# Minibinder design against dehydrogenase/reductase SDR family member 4

The binder covers a loop-rich surface of dehydrogenase/reductase SDR family member 4 from Neoheterodontei, where aromatic side chains mix with charged groups and exposed backbone. The starting design is a 66-residue minibinder with three helices.

Target sequence: MGKFKEKVAIVTASSDGIGFAIAERLASEGACVMVSSRKHQNVDGAVRELKDKGYYHVSGMVCHVANKEHRSRMIEKTVEEFGGIDFLVSNAAVNPIFGPILDSTEEAWDKIFDVNVKSTFFLVKEVVPYMVKRGGGSIVIVSSQGGYTPSQLMGAYSVSKTALLGLVKALVPQLTQMNIRVNAIAPGVIKTRFSEKLWKGNNEISDNYLNTIPLRRFAEAYECAGAVSFLLSDDASYVTGETVAISGGVSNRL

Starting binder: EKMTRDEIIEAIMELLEELFETDPREMLRVFMELPNMTIESLEDMLEQLEEQYAQKEANGDGDDDR

Co-folded model of the target and the binder:
Amino acid sequence: MGKFKEKVAIVTASSDGIGFAIAERLASEGACVMVSSRKHQNVDGAVRELKDKGYYHVSGMVCHVANKEHRSRMIEKTVEEFGGIDFLVSNAAVNPIFGPILDSTEEAWDKIFDVNVKSTFFLVKEVVPYMVKRGGGSIVIVSSQGGYTPSQLMGAYSVSKTALLGLVKALVPQLTQMNIRVNAIAPGVIKTRFSEKLWKGNNEISDNYLNTIPLRRFAEAYECAGAVSFLLSDDASYVTGETVAISGGVSNRL
Amino acid sequence: EKMTRDEIIEAIMELLEELFETDPREMLRVFMELPNMTIESLEDMLEQLEEQYAQKEANGDGDDDR
């Protein structure tokens, strides 16, 4: 029985990628986990995969995080099935446009901030009463290296990821009064099968990517999940208001 | 039948190179972000890029003056 026995976690955008690795890690440590994503088949697939691995206290819900009714139904289902909420991992984000930042449209800006920033805040606000009822809680917001070092082709998205760093700080004074900790992670490059092909097929391209990373490798998704597990756990009881870069040593601001 | 995460990422990078002729360092920054995204976000991004490409063709952008 793991360190999160009887703990209940919501992980948004968790049908694949780092969100799934986080959901799996929490389930493997004894948590009840609500998995969510925007598409029914992806949610069902993720829940089935977790159950096939022996993690039976998992459930899923389609949730477009910018939709208040969807957030409400996900929270209600989580409480109904698992009895409360102890952890929130907010991982959903979108980028609806590429190009120079001055070519961004008002519609793209609205969408990016609505999903990446506003929905994150309101999801936090909406889980807080349930965490208070449980005697406290812990929240991890997933930002990005792009929040420190913006991409010029994903400029508004990068600004939204920077905004999440500030949101974590802004939440601390009120959440600490409620025995709730809030932190973020800023992942760097996560290994994919595509990146493995680059290593095997083209050393020049691989060298260009890896030269920016002091550890000289991409991270595994489970390495991000480990940092989230620590931040959610009582081992991080004095850690709040922090962003942990998971970058292999890629330079950030001080 | 459906594209994998890796196929979607590759398609995105190919379209970006065709659309934006930006320096290699910026392409690397985009590539560093894409693996961190969900497949649903990647699918939406690819669809958007295909739309941007179609709009560029409709506007006659690029070097096809003679």

All structures and effects on binding here are computed, and none is measured. Each candidate is built on the best design so far, the incumbent, and compared with it. Mutated residues belong to the binder, and the partners they contact belong to the target.

## 1. Lys2Ala + Leu49Phe + Gln52Leu

Lys2, in a loop, grazes the target's Gln41. In helix 3, Leu49 packs against Phe98 and Gln52 hydrogen-bonds to its backbone. Carrying these mutations, the design is predicted to be a far weaker binder, and the incumbent stays. No reliable pose emerges. Crowding at Phe98 or the lost hydrogen bond could be responsible, but the mutations cannot be separated.

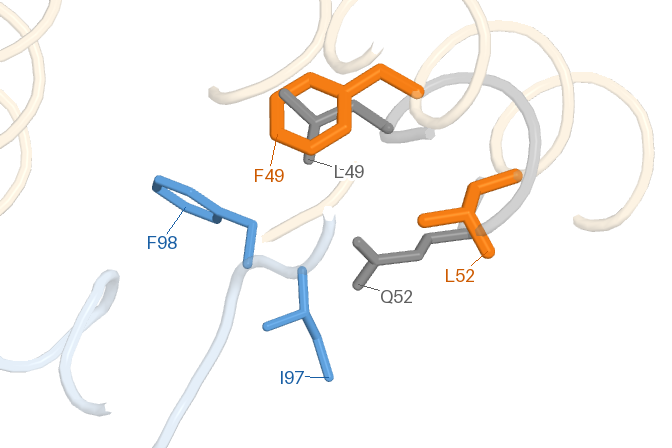
Leu49Phe + Gln52Leu beside the target's Ile97 and Phe98, with old side chains gray, new ones orange and target residues blue. Only one of the repeated predictions is pictured each time, with dashes for its possible hydrogen bonds; the text goes by what most predictions agree on, which may be fewer bonds.

## 2. Ile39Thr

Ile39, in helix 3, rests against the target's Asp16 and hydrogen-bonds to it through the binder's backbone. With Ile39Thr, the binder is expected to hold the target about as firmly, so Ile39 stays. Threonine keeps the backbone bond and trades packing for a side-chain hydrogen bond to Asp16, apparently an even exchange.

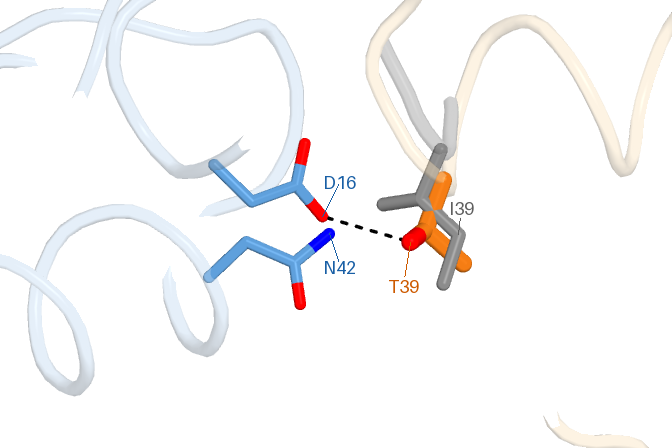
Ile39Thr with the target's Asp16 and Asn42.

## 3. Asn36His

Asn36, in helix 2, hydrogen-bonds to the backbone of the target's Gly188. After Asn36His, predicted affinity is higher, and this candidate becomes the incumbent. Histidine keeps that bond and adds packing against Ile18, Ser144 and Pro187. Its ring probably fills space that asparagine leaves empty while still supplying a polar partner.

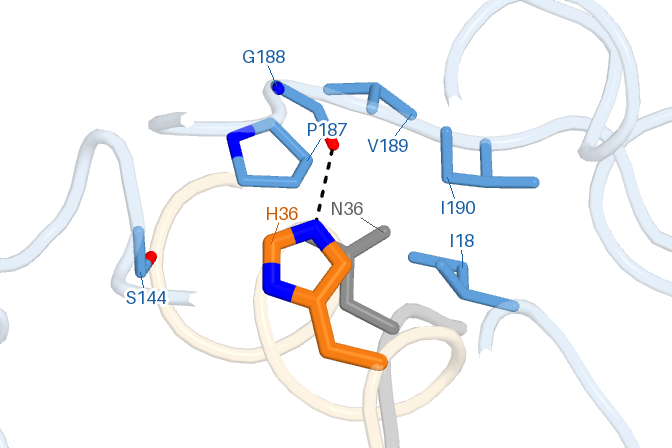
Asn36His among the target's Ile18, Ser144, Pro187 and Gly188.

## 4. Met32Arg

Met32, in helix 2, lies against the target's Gln145, Gly188 and Val189. The computed verdict on Met32Arg is neutral, and the incumbent stands. Arginine preserves this packing and reaches the backbone of Thr149 with a hydrogen bond. The cost of taking a charged group away from water may offset that bond.

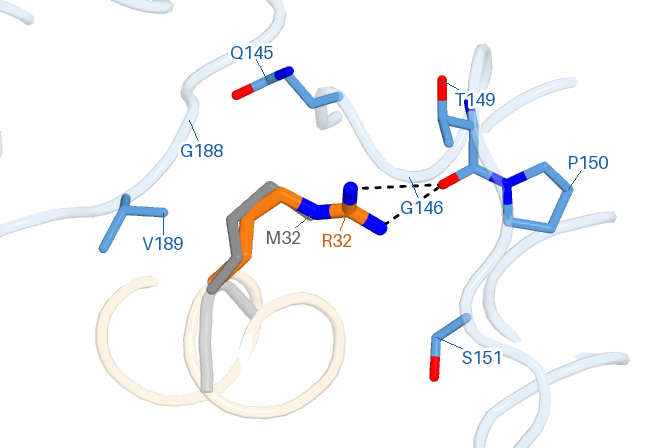
Met32Arg with the target's Gln145, Thr149, Gly188 and Val189.

## 5. Glu33Gln

Glu33, in helix 2, hydrogen-bonds to the target's Ser144, Tyr157 and Gly146 backbone, and packs against Met154 and Tyr157. Grafting Glu33Gln onto the incumbent greatly loosens its predicted grip, so Glu33 stays. Glutamine retains the packing but loses all these hydrogen bonds. Because the side chains are similar in shape, the site likely needs a carboxylate to accept bonds from its clustered donors.

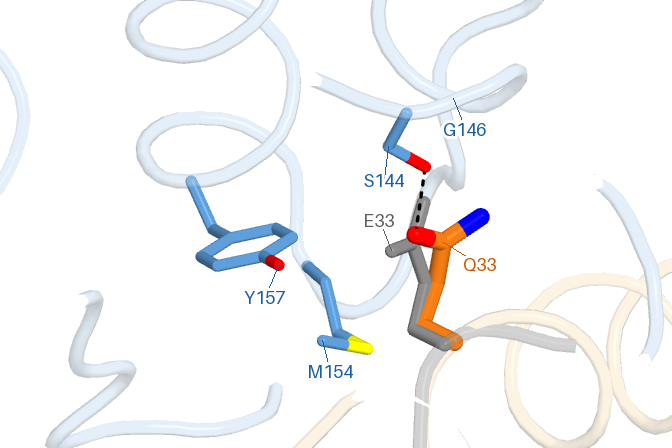
Glu33Gln with the target's Ser144, Gly146, Met154 and Tyr157.

## 6. Arg5Lys + Asp6Glu + Met32Phe

In helix 1, Arg5 forms a salt bridge with the target's Asp16, while Asp6 touches Thr192 and Arg193 and bonds to the latter's backbone. Met32 lies against Gln145, Gly188 and Val189. This set is flagged for a large predicted affinity loss and is dropped. Lys5 keeps the bridge, but Glu6 abandons Arg193 for Phe194 and Lys197. Phe32 leaves Gln145 and Gly188 and turns toward Leu198, Tyr209 and Phe218. Either shift might unsettle the interface.

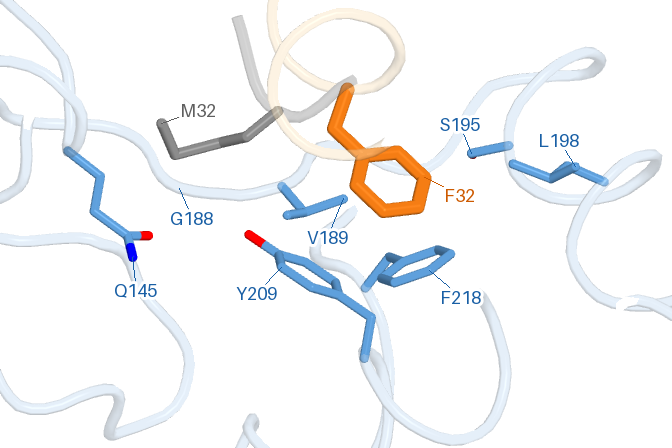
Met32Phe with the target's Gln145, Val189, Leu198, Tyr209 and Phe218.

## 7. Asp6Asn + Phe20Glu + Glu43Ile

Asp6 bonds to the target's Arg193 backbone. Phe20, in a loop, covers Phe98, Gly99, Pro100 and Leu153, and Glu43 in helix 3 pairs with Lys39. Carrying this trio, the design is modelled as a much weaker binder and is discarded. Its placement on the target is uncertain. Putting a charge on a nonpolar patch and removing a salt bridge are both plausible costs.

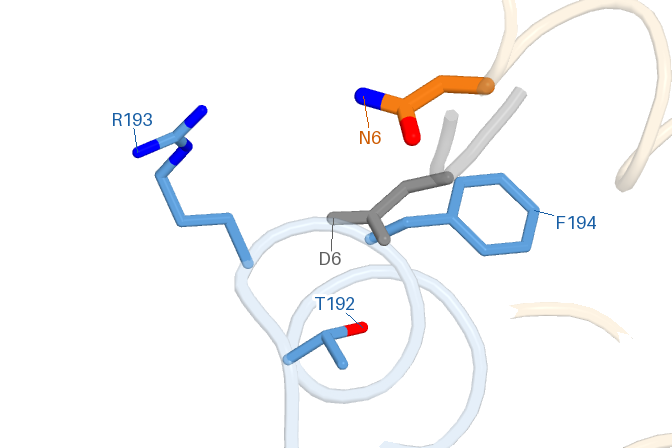
Asp6Asn near the target's Thr192, Arg193 and Phe194.

## 8. Glu26Arg + Pro35Ala + Leu49Gln

In helix 2, Glu26 hydrogen-bonds along the target's Ser151, Gln152 and Leu153, and Pro35 touches Thr192. Leu49 meets Phe98. With these mutations, the predicted hold is about as firm, and the incumbent remains. Arg26 bonds to Gln152 and packs against Leu153, Ala35 makes only faint contact, and Gln49 still meets Phe98. These positions seem tolerant, although gains and losses could cancel.

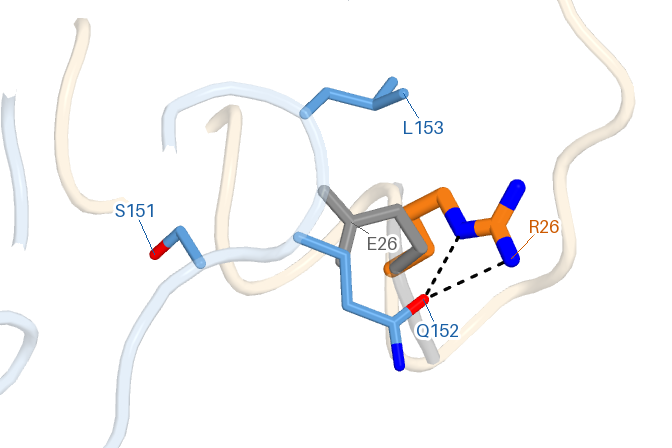
Glu26Arg beside the target's Ser151, Gln152 and Leu153.

## 9. Asp6Asn

Asp6 sits against the target's Thr192 and Arg193, bonded to the Arg193 backbone. After Asp6Asn alone, computed affinity is far lower, so aspartate stays. Asparagine still touches Arg193 but loses the bond and the Thr192 contact. A short, negatively charged side chain probably suits this spot beside an arginine. This mutation could by itself account for candidate 7.

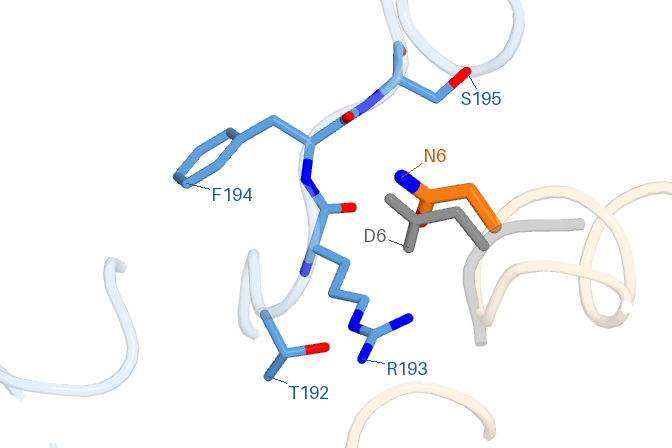
Asp6Asn with the target's Thr192, Arg193, Phe194 and Ser195.

## 10. Asp6Arg + Glu40Pro + Asp44Asn

Asp6 engages the target's Arg193. In helix 3, Glu40 hydrogen-bonds with Ser37, Arg38, Lys39 and Asn42, and Asp44 forms a salt bridge with Arg38. The predicted verdict is strongly unfavorable, and the incumbent is kept. No dependable complex is obtained. Each mutation removes an acid near a basic target residue, and proline also lacks a backbone NH to donate, so several causes are possible.

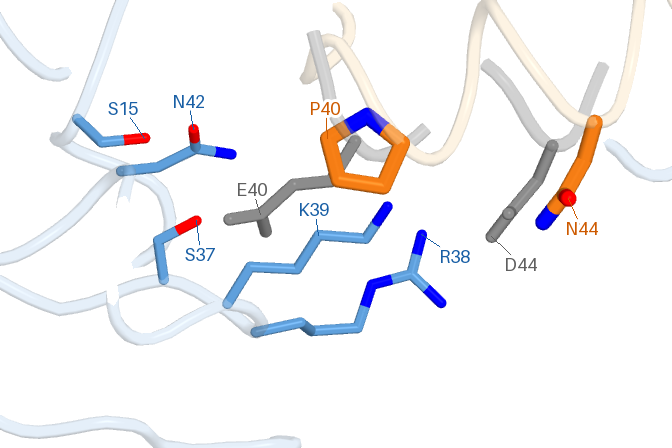
Glu40Pro + Asp44Asn near the target's Ser37, Arg38, Lys39 and Asn42.

## 11. Ile12Arg

Ile12, in helix 1, packs against the target's Phe98. Grafting in Ile12Arg is predicted to loosen the grip severely, so isoleucine stays. The binder no longer settles into a trustworthy pose. A long, charged side chain likely disrupts the hydrophobic cluster around Phe98, and may also disturb the binder's own core.

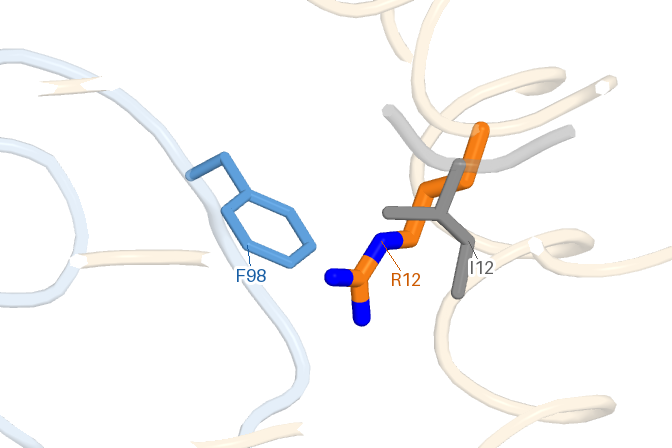
Ile12Arg beside the target's Phe98.

## 12. Phe31Tyr

Phe31, in helix 2, nestles among the target's Val189, Phe194, Ser195 and Phe218. Phe31Tyr is flagged as making little difference to predicted affinity and is not adopted. Tyrosine keeps most of the packing, loses Phe218, and hydrogen-bonds to Thr192, Ser195 and the Ile190 backbone. These bonds may merely repay the cost of burying a hydroxyl.

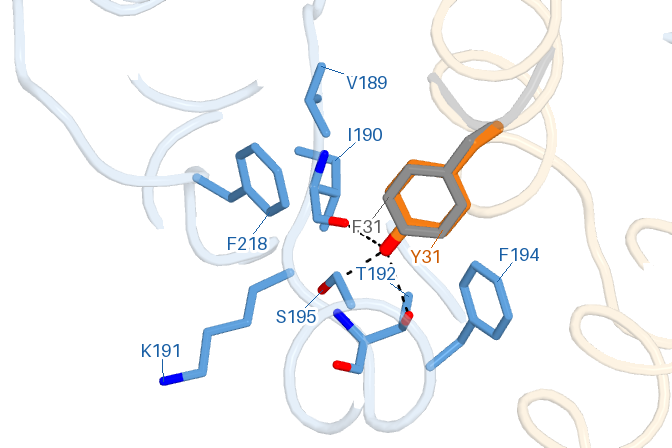
Phe31Tyr among the target's Val189, Ile190, Thr192, Phe194, Ser195 and Phe218.

## 13. Phe31Gln + Met37Trp + Ile39Asn

Phe31 packs by the target's Phe194 and Phe218, Met37 in a loop touches Tyr157, and Ile39 rests on Asp16. Carrying these mutations, the design is expected to bind far more weakly and is set aside. Its pose is too uncertain to read. Loss of the ring at position 31 or excess bulk at 37 might contribute.

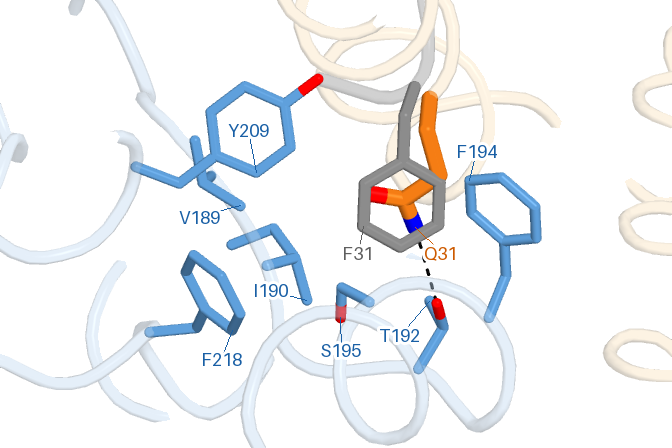
Phe31Gln with the target's Val189, Phe194, Tyr209 and Phe218.

## 14. Phe31Gln + Glu33Ser + Ser41Asn

Phe31 contacts the target's Val189, Phe194, Ser195 and Phe218, and Glu33 bonds to Ser144, Gly146 and Tyr157. Ser41, in helix 3, bonds to the Ala93 backbone. With this set, the modelled hold is much less firm, and the incumbent stays. Gln31 bonds to Thr192 but packs only against Phe194. Asn41 keeps its bond and adds one to Arg38. Ser33 loses the glutamate's hydrogen bonds, which, given candidate 5, may be enough to explain the drop.

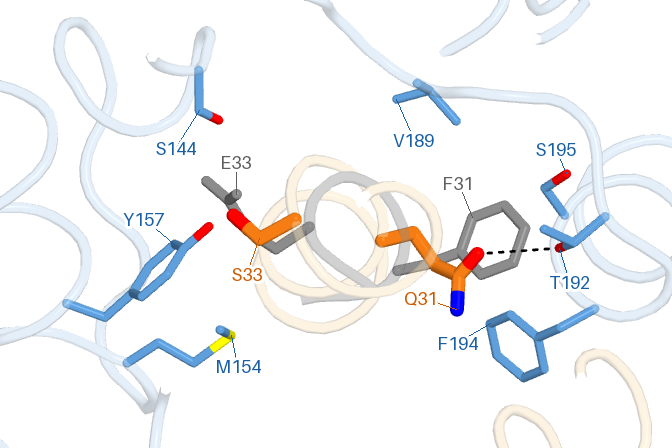
Phe31Gln + Glu33Ser with the target's Ser144, Tyr157, Thr192 and Phe194.

## 15. Met45Ala

Met45, in helix 3, lies against the target's Asn95 and Phe98. After Met45Ala, predicted affinity is about the same, and methionine is retained. Alanine loses Asn95 but still touches Phe98, which the binder's Leu34 now also contacts. Neighboring residues seem able to cover for the shorter side chain.

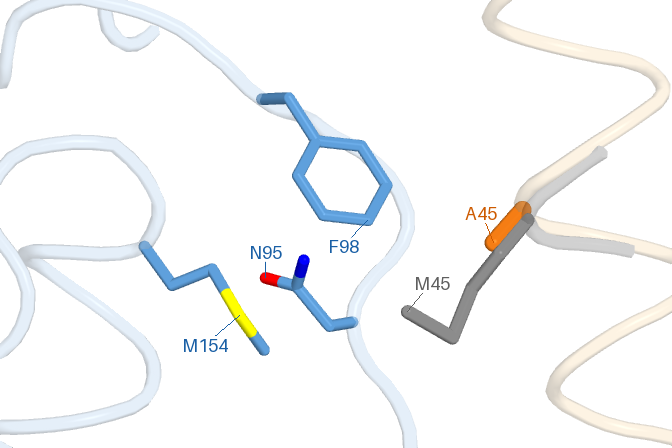
Met45Ala with the target's Asn95, Phe98 and Met154.

## 16. Arg29Thr + Pro35His + Ser41Trp

In helix 2, Arg29 touches the target's Ser151 and Pro35 touches Thr192. Ser41 bonds to the Ala93 backbone. The computed verdict is unfavorable, so the incumbent remains. All these contacts survive, and Trp41 adds packing against Arg38 and Val94. The local contacts do not explain the loss, though helix 1 rearranges its contacts, with the binder's Glu10 losing Phe194 and Lys197.

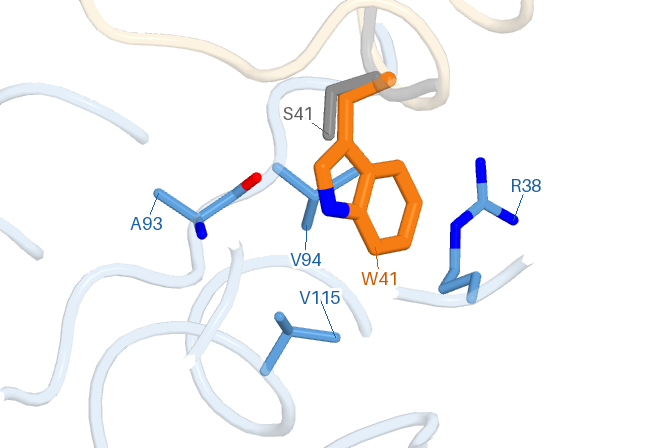
Ser41Trp with the target's Arg38, Ala93, Val94 and Val115.

## 17. Met32Arg + Pro35Thr + Met37Phe

Met32 lies against the target's Gln145, Gly188 and Val189, Pro35 against Thr192, and Met37 against Tyr157. Grafting these mutations onto the incumbent improves its predicted grip, and all three are carried forward. Arg32 again bonds to the Thr149 backbone, and Thr35 packs against Ile190 and bonds to its backbone. Phe37 spreads across Ala93, Val94, Asn95, Met154 and Tyr157. Since Met32Arg alone is neutral, the gain likely comes from the other mutations or from the combination.

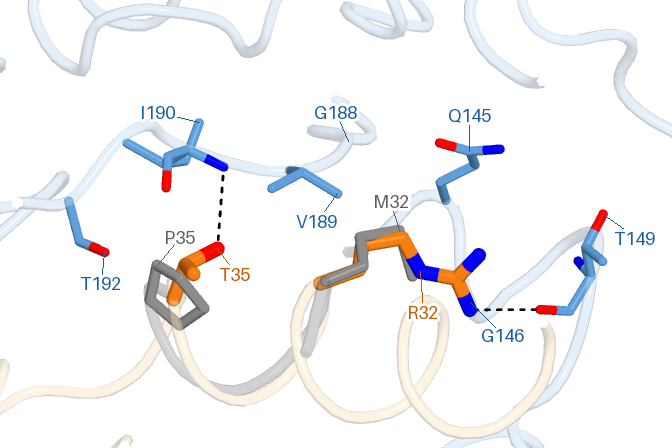
Met32Arg + Pro35Thr with the target's Gln145, Thr149, Val189, Ile190 and Thr192.

## 18. Leu16Met + Phe31Tyr + Asp44Leu

Leu16, in helix 1, packs against the target's Phe98, Phe31 sits by Phe194 and Phe218, and Asp44 pairs with Arg38. The flag here is a predicted affinity loss, and the incumbent stands. Met16 adds contact with Leu153. Tyr31 bonds to Thr192 and Ser195 but leaves Phe194 and Phe218, while Leu44 hardly reaches Arg38. The missing salt bridge is a plausible cause, though tyrosine also sits differently than in candidate 12.

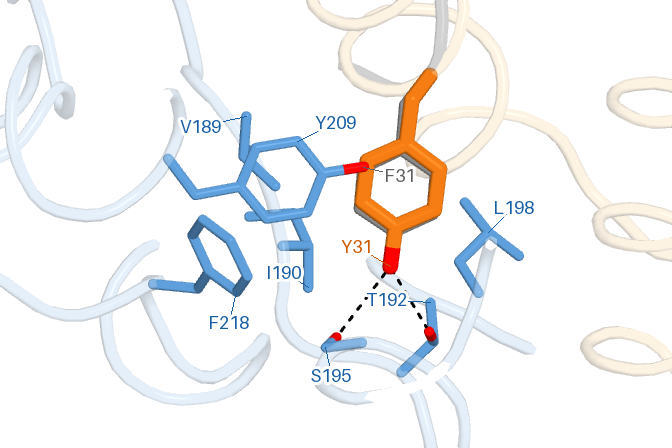
Phe31Tyr with the target's Val189, Thr192, Ser195, Leu198 and Phe218.

## What this target wants from a binder

The best design is candidate 17, which carries Met32Arg + Pro35Thr + Asn36His + Met37Phe. It is predicted to bind far better than the start, with a confidently modelled interface.

Final binder: EKMTRDEIIEAIMELLEELFETDPREMLRVFRELTHFTIESLEDMLEQLEEQYAQKEANGDGDDDR

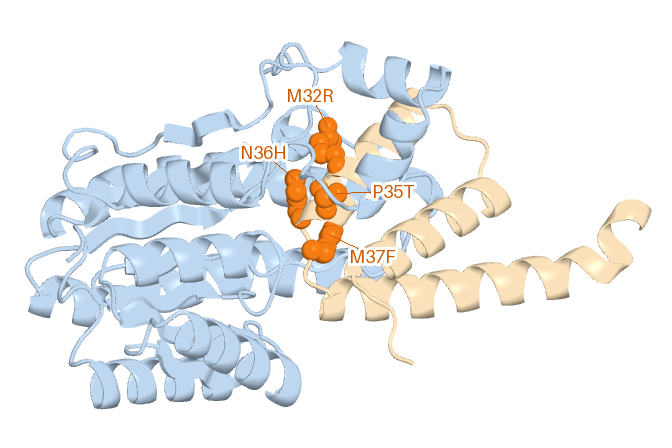
The final complex, with the target pale blue, the binder pale orange and side chains that differ from the start as orange spheres.

The predictions favor keeping the binder's Asp6 by the target's Arg193, Glu33 by Ser144 and Gly146, and hydrophobic Ile12 against Phe98. They also favor histidine at binder position 36, which combines packing with backbone hydrogen bonding. Arg32, Thr35 and Phe37 are supported as a set.

Evidence from combined mutations more tentatively favors an aromatic ring at binder position 31, nonpolar Phe20 by the target's Phe98 and Leu153, and acids at 40, 43 and 44 facing the target's Arg38 and Lys39. Binder positions 39 and 45 appear to accept smaller side chains.

The changes to avoid, by these predictions, are neutralizing Asp6 or Glu33, even with the matching amide, and placing arginine at position 12. Extra hydrogen bonds alone bring no computed gain at positions 31, 32 or 39, whereas both improved candidates add packing while keeping the key polar anchors.